Researcher: The target is an Mrr-like N-terminal domain-containing restriction system protein from Hyphomicrobiales. The site is a largely helical surface with adjoining loops, and the binder is an antibody Fv.

Target sequence: MPIASRATYCRWVQNALTALGPSTPKTVYDWIRKNEAVPAADLSGLTSDGENLFEKEVRFARWQLRQEGTIISPKRGIWVLK

Starting binder: VH: QVQLQQSGAELVKPGASVKLSCKASGYTFTSRYMYWVKQRPGQGLEWIGEINLGSGKTNFNEKFKSKATLTVDKSSSTAYMQLSSLTSEDSAVYYCTRIWPTSYWGQGTLVTVSA VL: DIQMTQSPASLSVSVGETVTITCRASENIDFDLAWYQQKQGKSPQLLVYAASFLADGVPSRFSGSGSGTQYSLKINSLQSEDFGSYYCQHEWGPDSTFGGGTKLEIK

Here is the predicted structure of the unmutated complex.
Amino acid sequence: MPIASRATYCRWVQNALTALGPSTPKTVYDWIRKNEAVPAADLSGLTSDGENLFEKEVRFARWQLRQEGTIISPKRGIWVLK
Amino acid sequence: QVQLQQSGAELVKPGASVKLSCKASGYTFTSRYMYWVKQRPGQGLEWIGEINLGSGKTNFNEKFKSKATLTVDKSSSTAYMQLSSLTSEDSAVYYCTRIWPTSYWGQGTLVTVSA
Amino acid sequence: DIQMTQSPASLSVSVGETVTITCRASENIDFDLAWYQQKQGKSPQLLVYAASFLADGVPSRFSGSGSGTQYSLKINSLQSEDFGSYYCQHEWGPDSTFGGGTKLEIK
């Protein structure tokens, strides 16, 4: 479980896309790492499957924001604020 | 509390059109997507498309782009799907659904296309 | 379009067994995958979203896993209320596709 909430991850994704415009997942991850106060445990953590905890939670936040209509993917691998 | 109430069963002739409705109650009709899903008898699920309940923007499975038209009436909290140029392949149950933050599905509307 | 290949198409199992259903995407979908359950005569219900997160009210005997193009739904200690059909769905990009489904029957 990450220390930061899902709402916080959603805010971080929105902040990143506001600053960057259309972006790949990697670009969003890197921006959030650099510009947001991400807990150290989230950054270094692994899921039970051995996946990068922080990146998985960012992708989950993106999934939620897409369902809420806040972001879109006009091309595969590109995230855009609507 | 949240309910998606779909319109009743339709028996229609080939070549006609039908307009199905999905009325939401118990929540704010917001900028969330509503999906429409087709299921022919004994068959799996097919995603038809989606409509943003706030903006009216749509996305479609390419297979259904010329078959289905999605609209929304925010004042009545009702989403609509019109199916055109009906054939026997269109005979199915059609669902409306909103899956986030909690999954709600309509009860389904049976459309039967018969000469 | 991204094709979703679901296997097996059907399974006969006994109560108490552990089952795994798989879903393969024709290209990377980066965890953008959901699982649904449809009991006979009923509307489908969301089980898992974002590959591994259980929807509200879903028993902990269900779990989702996977990454890239390969995803699985696991049901530990199958209960009689778990039979029915299971579907995966991707939402990677502007469109979406369901898998062909897996019918889970009680032996």

Modeller: Structures and binding outcomes alike are computed here, not measured. Numbering runs sequentially along each chain. Binder residues carry HC or LC, for heavy or light chain, and unprefixed residues are the target's. Each round is compared with the incumbent, the best design so far.

Researcher: Does binding survive LC F31V/P94R intact?

Modeller: No, it is predicted to weaken. LC F31 in CDR-L1 rests against E51 and R59, while LC P94 in CDR-L3 grazes R66, S73 and P74. Arginine might be unwelcome near R66, but the variant has no reliable pose to show which substitution matters.

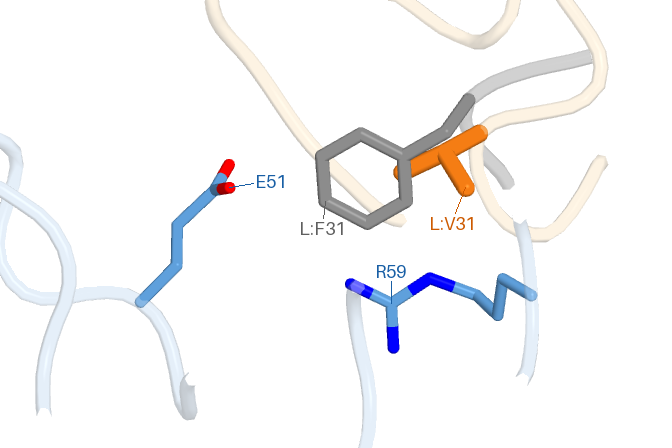
LC F31V beside E51 and R59, with the old side chain gray, the new one orange and target residues blue. Only one of the repeated predictions is pictured each time, with dashes for its possible hydrogen bonds; the discussion ignores those that don't recur across predictions.

Researcher: Is LC S52Y likely to gain or lose affinity?

Modeller: Likely to lose it. The serine, in CDR-L2, hydrogen-bonds to K56. Tyrosine's hydroxyl sits much farther out, plausibly too far to keep that bond, though the complex is too uncertain to tell.

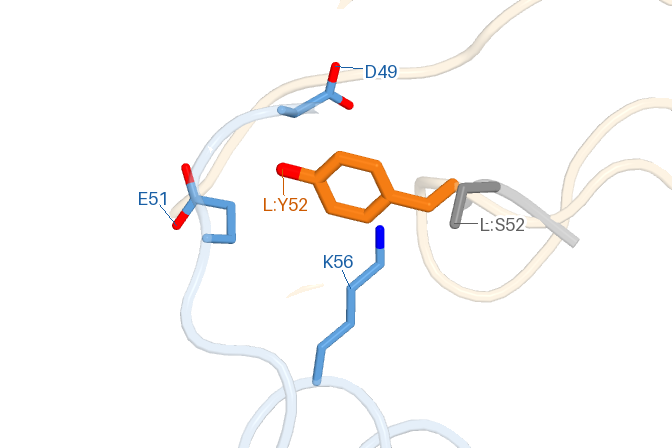
LC S52Y with D49, E51 and K56.

Researcher: If we make LC F31L/D32G, do we lose affinity?

Modeller: Yes, predicted affinity falls. Besides trimming the ring against E51 and R59, this removes the LC D32 carboxylate, which pairs with R62 and hydrogen-bonds to W63. Either could matter, and no dependable pose emerges.

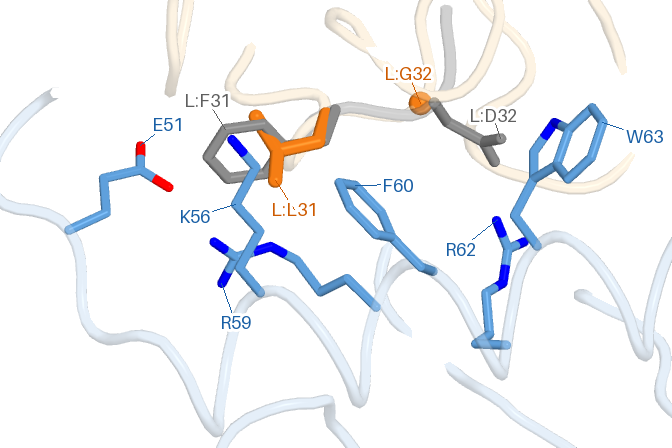
LC F31L/D32G with E51, R59, R62 and W63.

Researcher: Does LC S52G tighten or loosen the modelled complex?

Modeller: It loosens it, leaving the binder's placement uncertain. Glycine has no hydroxyl to offer K56. Since a larger and a smaller residue both do worse, I infer that serine's short polar side chain suits this spot.

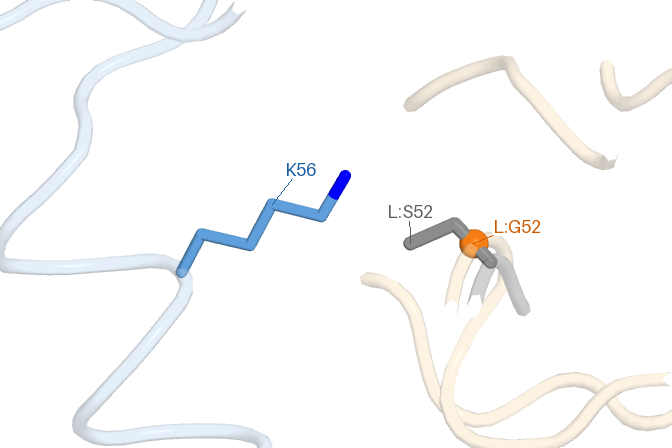
LC S52G with K56.

Researcher: I need a binder at least as good as the incumbent, still the starting design. Does HC S55D clear that bar?

Modeller: Yes, it is predicted to surpass it, and becomes the incumbent. This CDR-H2 serine only brushes K82, whereas aspartate forms a salt bridge with it. That charge pairing apparently outweighs LC A50 losing contact with F60.

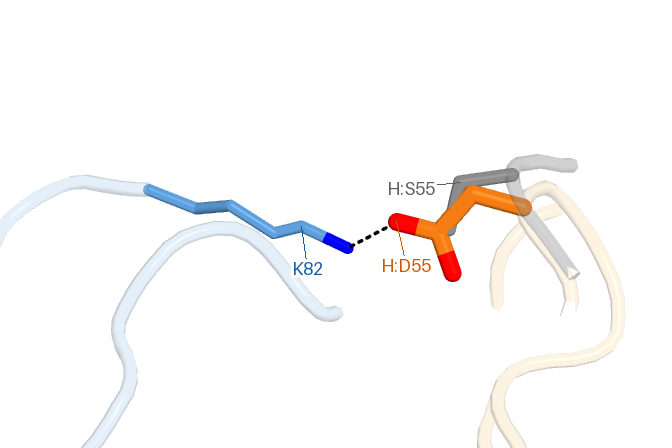
HC S55D with K82.

Researcher: Does binding hold up under HC D55M/LC F31T/LC D32M?

Modeller: No, it is predicted to weaken sharply. The methionines remove the charges that pair with K82 and R62, and threonine replaces the ring against R59. Losing those acids is a plausible cause, but without a trustworthy pose I cannot divide the blame.

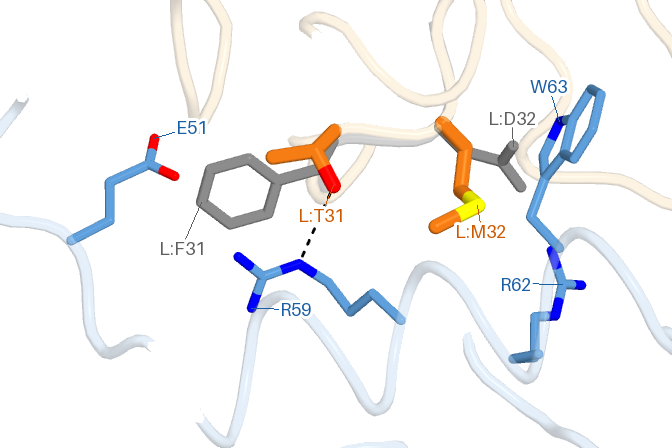
LC D32M/F31T with E51, R59, R62 and W63.

Researcher: Should we expect HC T30P/N52D to gain or lose affinity?

Modeller: Expect a large gain, and both substitutions carry forward. In CDR-H1, HC T30 has no stable contact, but proline lies against E68. In CDR-H2, HC N52 skims G69 and K82, while the similarly sized aspartate forms a salt bridge with K82. HC R32 also gains a backbone hydrogen bond with Q67, although its charge now lies near K82 and HC W100 lets go of E68. The credit belongs to the pair.

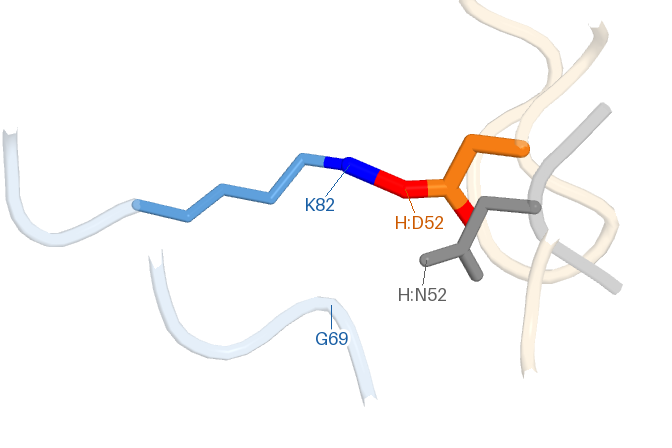
HC N52D with G69 and K82.

Researcher: Would HC K57D cost us affinity?

Modeller: No, the prediction is a gain, making this the incumbent. The CDR-H2 lysine has no lasting contact, and aspartate joins HC D52 and HC D55 around K82. Reversing the charge probably suits that basic partner, even though LC G93 loses a backbone hydrogen bond to R76.

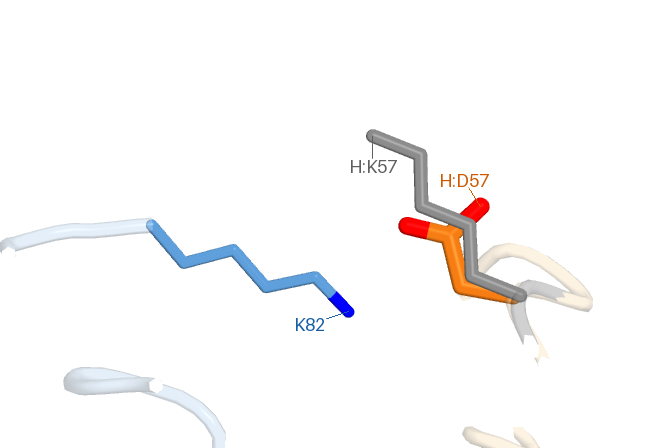
HC K57D with K82.

Researcher: In the model, does LC F53Q/H90T tighten or loosen the complex?

Modeller: It loosens it greatly. LC F53 in CDR-L2 lies against K56 and F60, and glutamine keeps only F60. In CDR-L3, threonine gives up the faint contact of LC H90 with R76. HC W100 and LC Y49 also leave F60, and LC W92 loses its backbone bond to R76. Thinner aromatic packing may contribute, but the substitutions aren't separated.

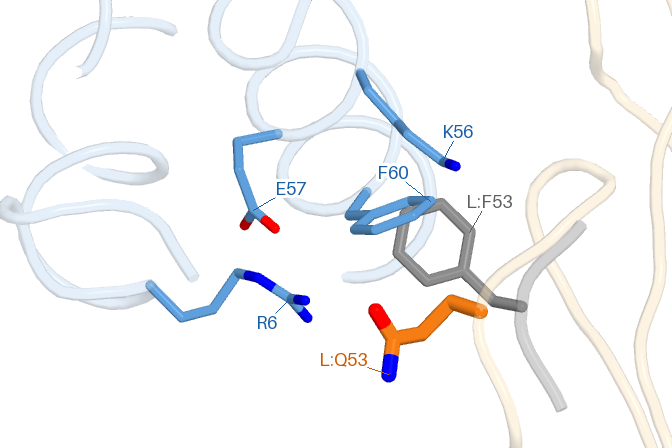
LC F53Q with K56 and F60.

Researcher: Does HC R32Y/HC D55W/LC D30E at least match the incumbent?

Modeller: No, it falls far short in the prediction. HC Y32 only grazes Q67, losing the arginine's backbone bond there and its packing against E68 and G69. HC W55 leans on K82 but cannot pair with its charge. LC E30 stays marginal near R59, like the aspartate before it. The heavy-chain losses look the likelier cause, despite removing a positive charge near K82.

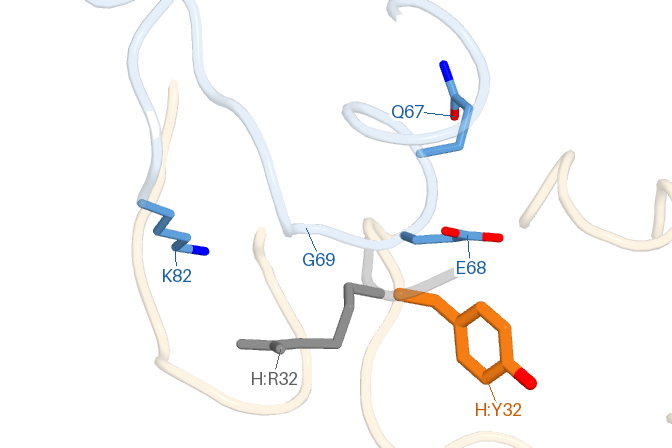
HC R32Y with Q67, E68, G69 and K82.

Researcher: Does binding come through LC Y49D/F53I/P94R intact?

Modeller: No, computed binding is much weaker. The framework residue LC Y49 covers F60 and W63; aspartate touches and hydrogen-bonds to W63 but leaves F60. LC I53 keeps F60 and loses K56. LC R94 finds no steady partner where proline fits against P74 and K75. The new hydrogen bond seems poor compensation for so much lost packing.

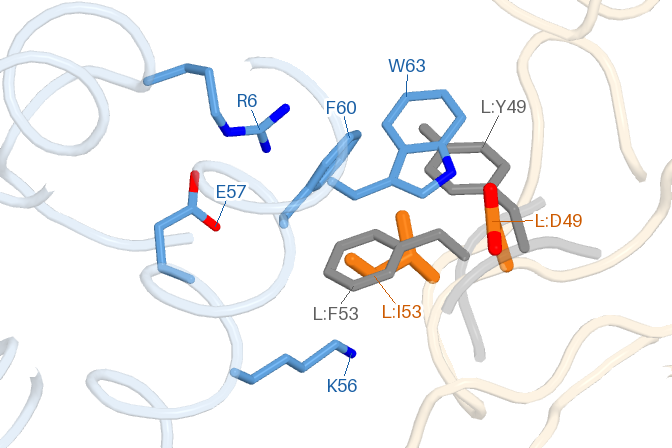
LC F53I/Y49D with K56, F60 and W63.

Researcher: Is affinity likely to rise or fall with HC Y35F/LC G93A?

Modeller: Likely to fall. Phenylalanine lacks the hydroxyl through which HC Y35 in CDR-H1 bonds to Q67. In CDR-L3, alanine turns glycine's glancing contacts into packing against S73 and a backbone bond to R76. LC E91 also loses its hold on R66, which HC E50 takes up. I suspect the missing hydroxyl, though it is never tested alone.

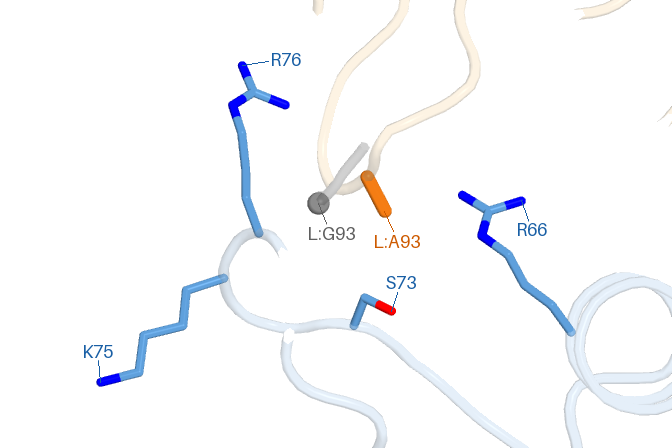
LC G93A with S73, K75 and R76.

Researcher: Do we lose affinity with HC D55E/LC A50Y?

Modeller: Yes, predicted affinity drops steeply. Glutamate keeps the charge but scarcely reaches K82, suggesting that geometry matters too. In CDR-L2, LC A50 touches W63, while tyrosine adds R59 and F60, including a hydrogen bond to R59. Meanwhile HC I99 leaves W63 and LC P94 leaves P74, so the ring may be displacing the binder.

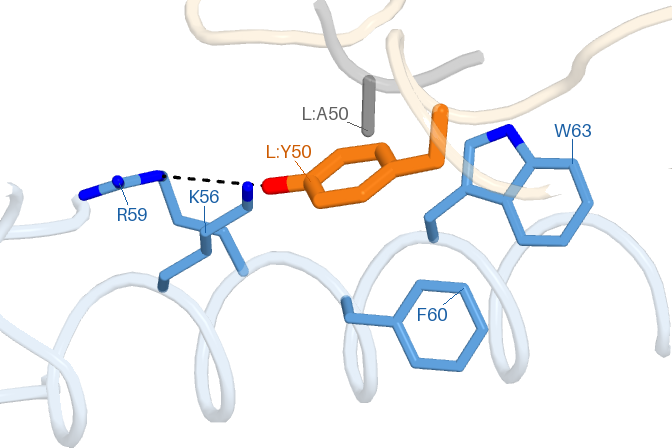
LC A50Y with R59, F60 and W63.

Researcher: Is the modelled complex tighter or looser with HC W100Y/LC F31K/LC D95S?

Modeller: Tighter, and all three substitutions enter the incumbent. In CDR-H3, tyrosine keeps the tryptophan's packing against W63, Q64 and Q67, gives up F60 and hydrogen-bonds to Q64. LC K31 still lies along R59, despite their like charges, and forms a salt bridge with E51. Serine drops the salt bridge from LC D95 in CDR-L3 to R76, but LC E27 picks up that partner. The new polar contacts may explain the gain, though no substitution is isolated.

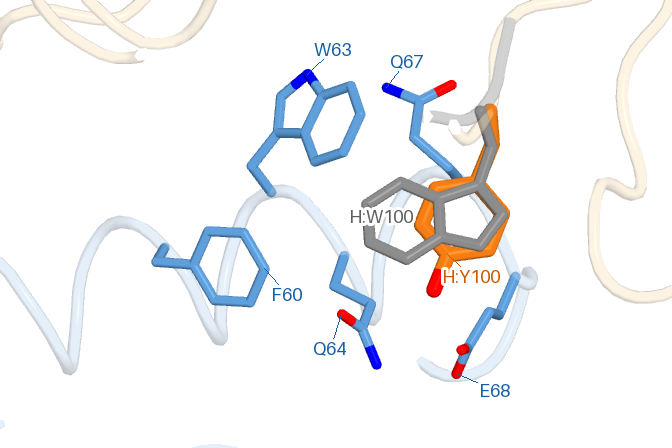
HC W100Y with F60, W63, Q64 and Q67.

Researcher: Is HC Y100F/LC A50F at least as good as that design?

Modeller: No, it is predicted to be far worse. HC F100 keeps the packing but loses the bond to Q64. LC F50 still touches R59 but loses alanine's backbone bond to it. Nearby, LC D30 loses its salt bridge and backbone bond with R62, and LC K31 comes off R59. Both rings tried at LC position 50 accompany large losses, hinting at crowding, though neither comes alone.

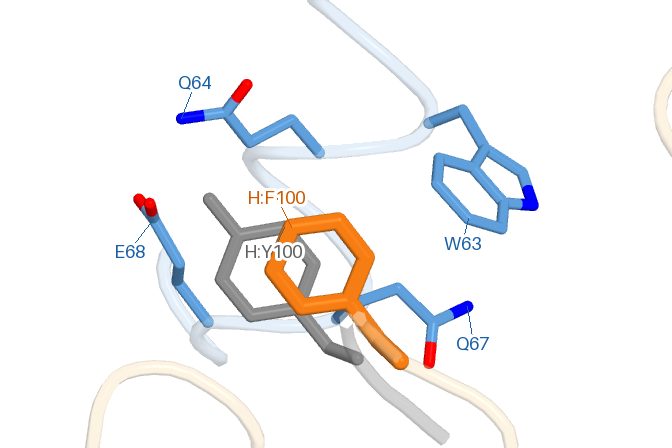
HC Y100F with W63, Q64 and Q67.

Researcher: Does binding survive HC Y100M?

Modeller: Yes, predicted binding is about the same, so the incumbent stays. Methionine lies against W63, Q64 and Q67 and adds E68, without tyrosine's bond to Q64. Neither the ring nor the hydroxyl seems essential, which points more toward LC A50F in the previous round.

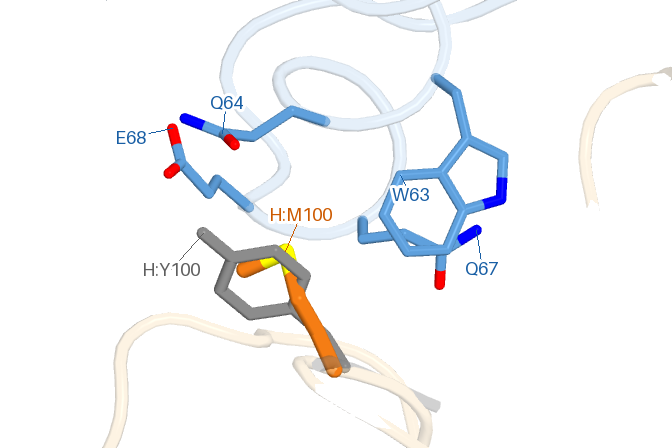
HC Y100M with W63, Q64, Q67 and E68.

Researcher: Is HC Y33W likely to gain or lose affinity?

Modeller: Likely neither; affinity probably holds, and the incumbent is kept. The CDR-H1 tyrosine rests against R66. Tryptophan instead hydrogen-bonds to the R66 backbone and packs against Q67, apparently an even trade.

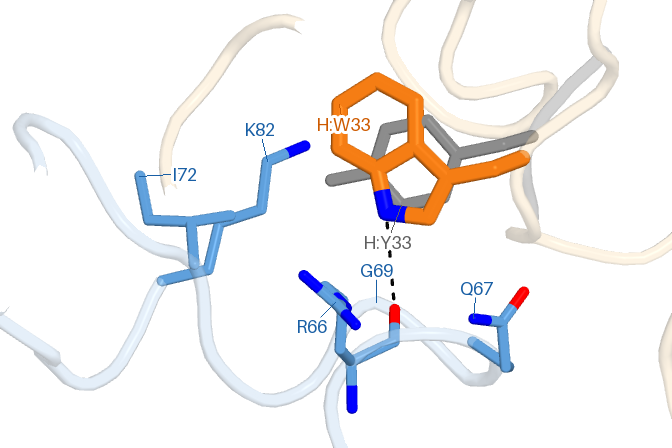
HC Y33W with R66 and Q67.

Researcher: Which design is best overall?

Modeller: The one carrying HC T30P/N52D/S55D/K57D/W100Y and LC F31K/D95S. It is predicted to bind far better than the start, with a confidently modelled interface.

Final binder: VH: QVQLQQSGAELVKPGASVKLSCKASGYTFPSRYMYWVKQRPGQGLEWIGEIDLGDGDTNFNEKFKSKATLTVDKSSSTAYMQLSSLTSEDSAVYYCTRIYPTSYWGQGTLVTVSA VL: DIQMTQSPASLSVSVGETVTITCRASENIDKDLAWYQQKQGKSPQLLVYAASFLADGVPSRFSGSGSGTQYSLKINSLQSEDFGSYYCQHEWGPSSTFGGGTKLEIK

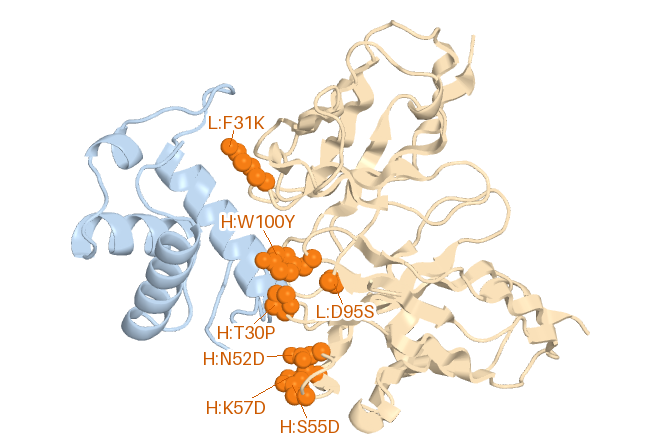
The whole final complex, with the target pale blue, the binder pale orange and side chains that differ from the start as orange spheres.

Researcher: What does this target want from a binder?

Modeller: The predictions favor aspartates at HC positions 52, 55 and 57, gathered around K82, with the clearest evidence at 55 and 57. Other acids meet the target's arginines: HC E50 at R66, LC D30 and LC D32 at R62, and LC E27 at R76. LC K31 supplies the opposite charge for E51.

Around F60 and W63, they favor the rings of LC Y49 and LC F53, plus a sizeable packing side chain at HC position 100, where tyrosine and methionine serve equally. HC P30 and HC R32 cover E68, LC W92 and LC P94 fit the loop around P74 to R76, and HC position 33 accepts tyrosine or tryptophan. Hydroxyls are favored at LC S52, facing K56, and probably at HC Y35, facing Q67.

The predictions argue against enlarging or removing the LC S52 side chain. Less certainly, since these changes come in combinations, avoid rings at LC position 50, arginine at LC position 94, losing the LC Y49 or LC F53 rings, and replacing LC D32 or HC D55, the latter even with glutamate.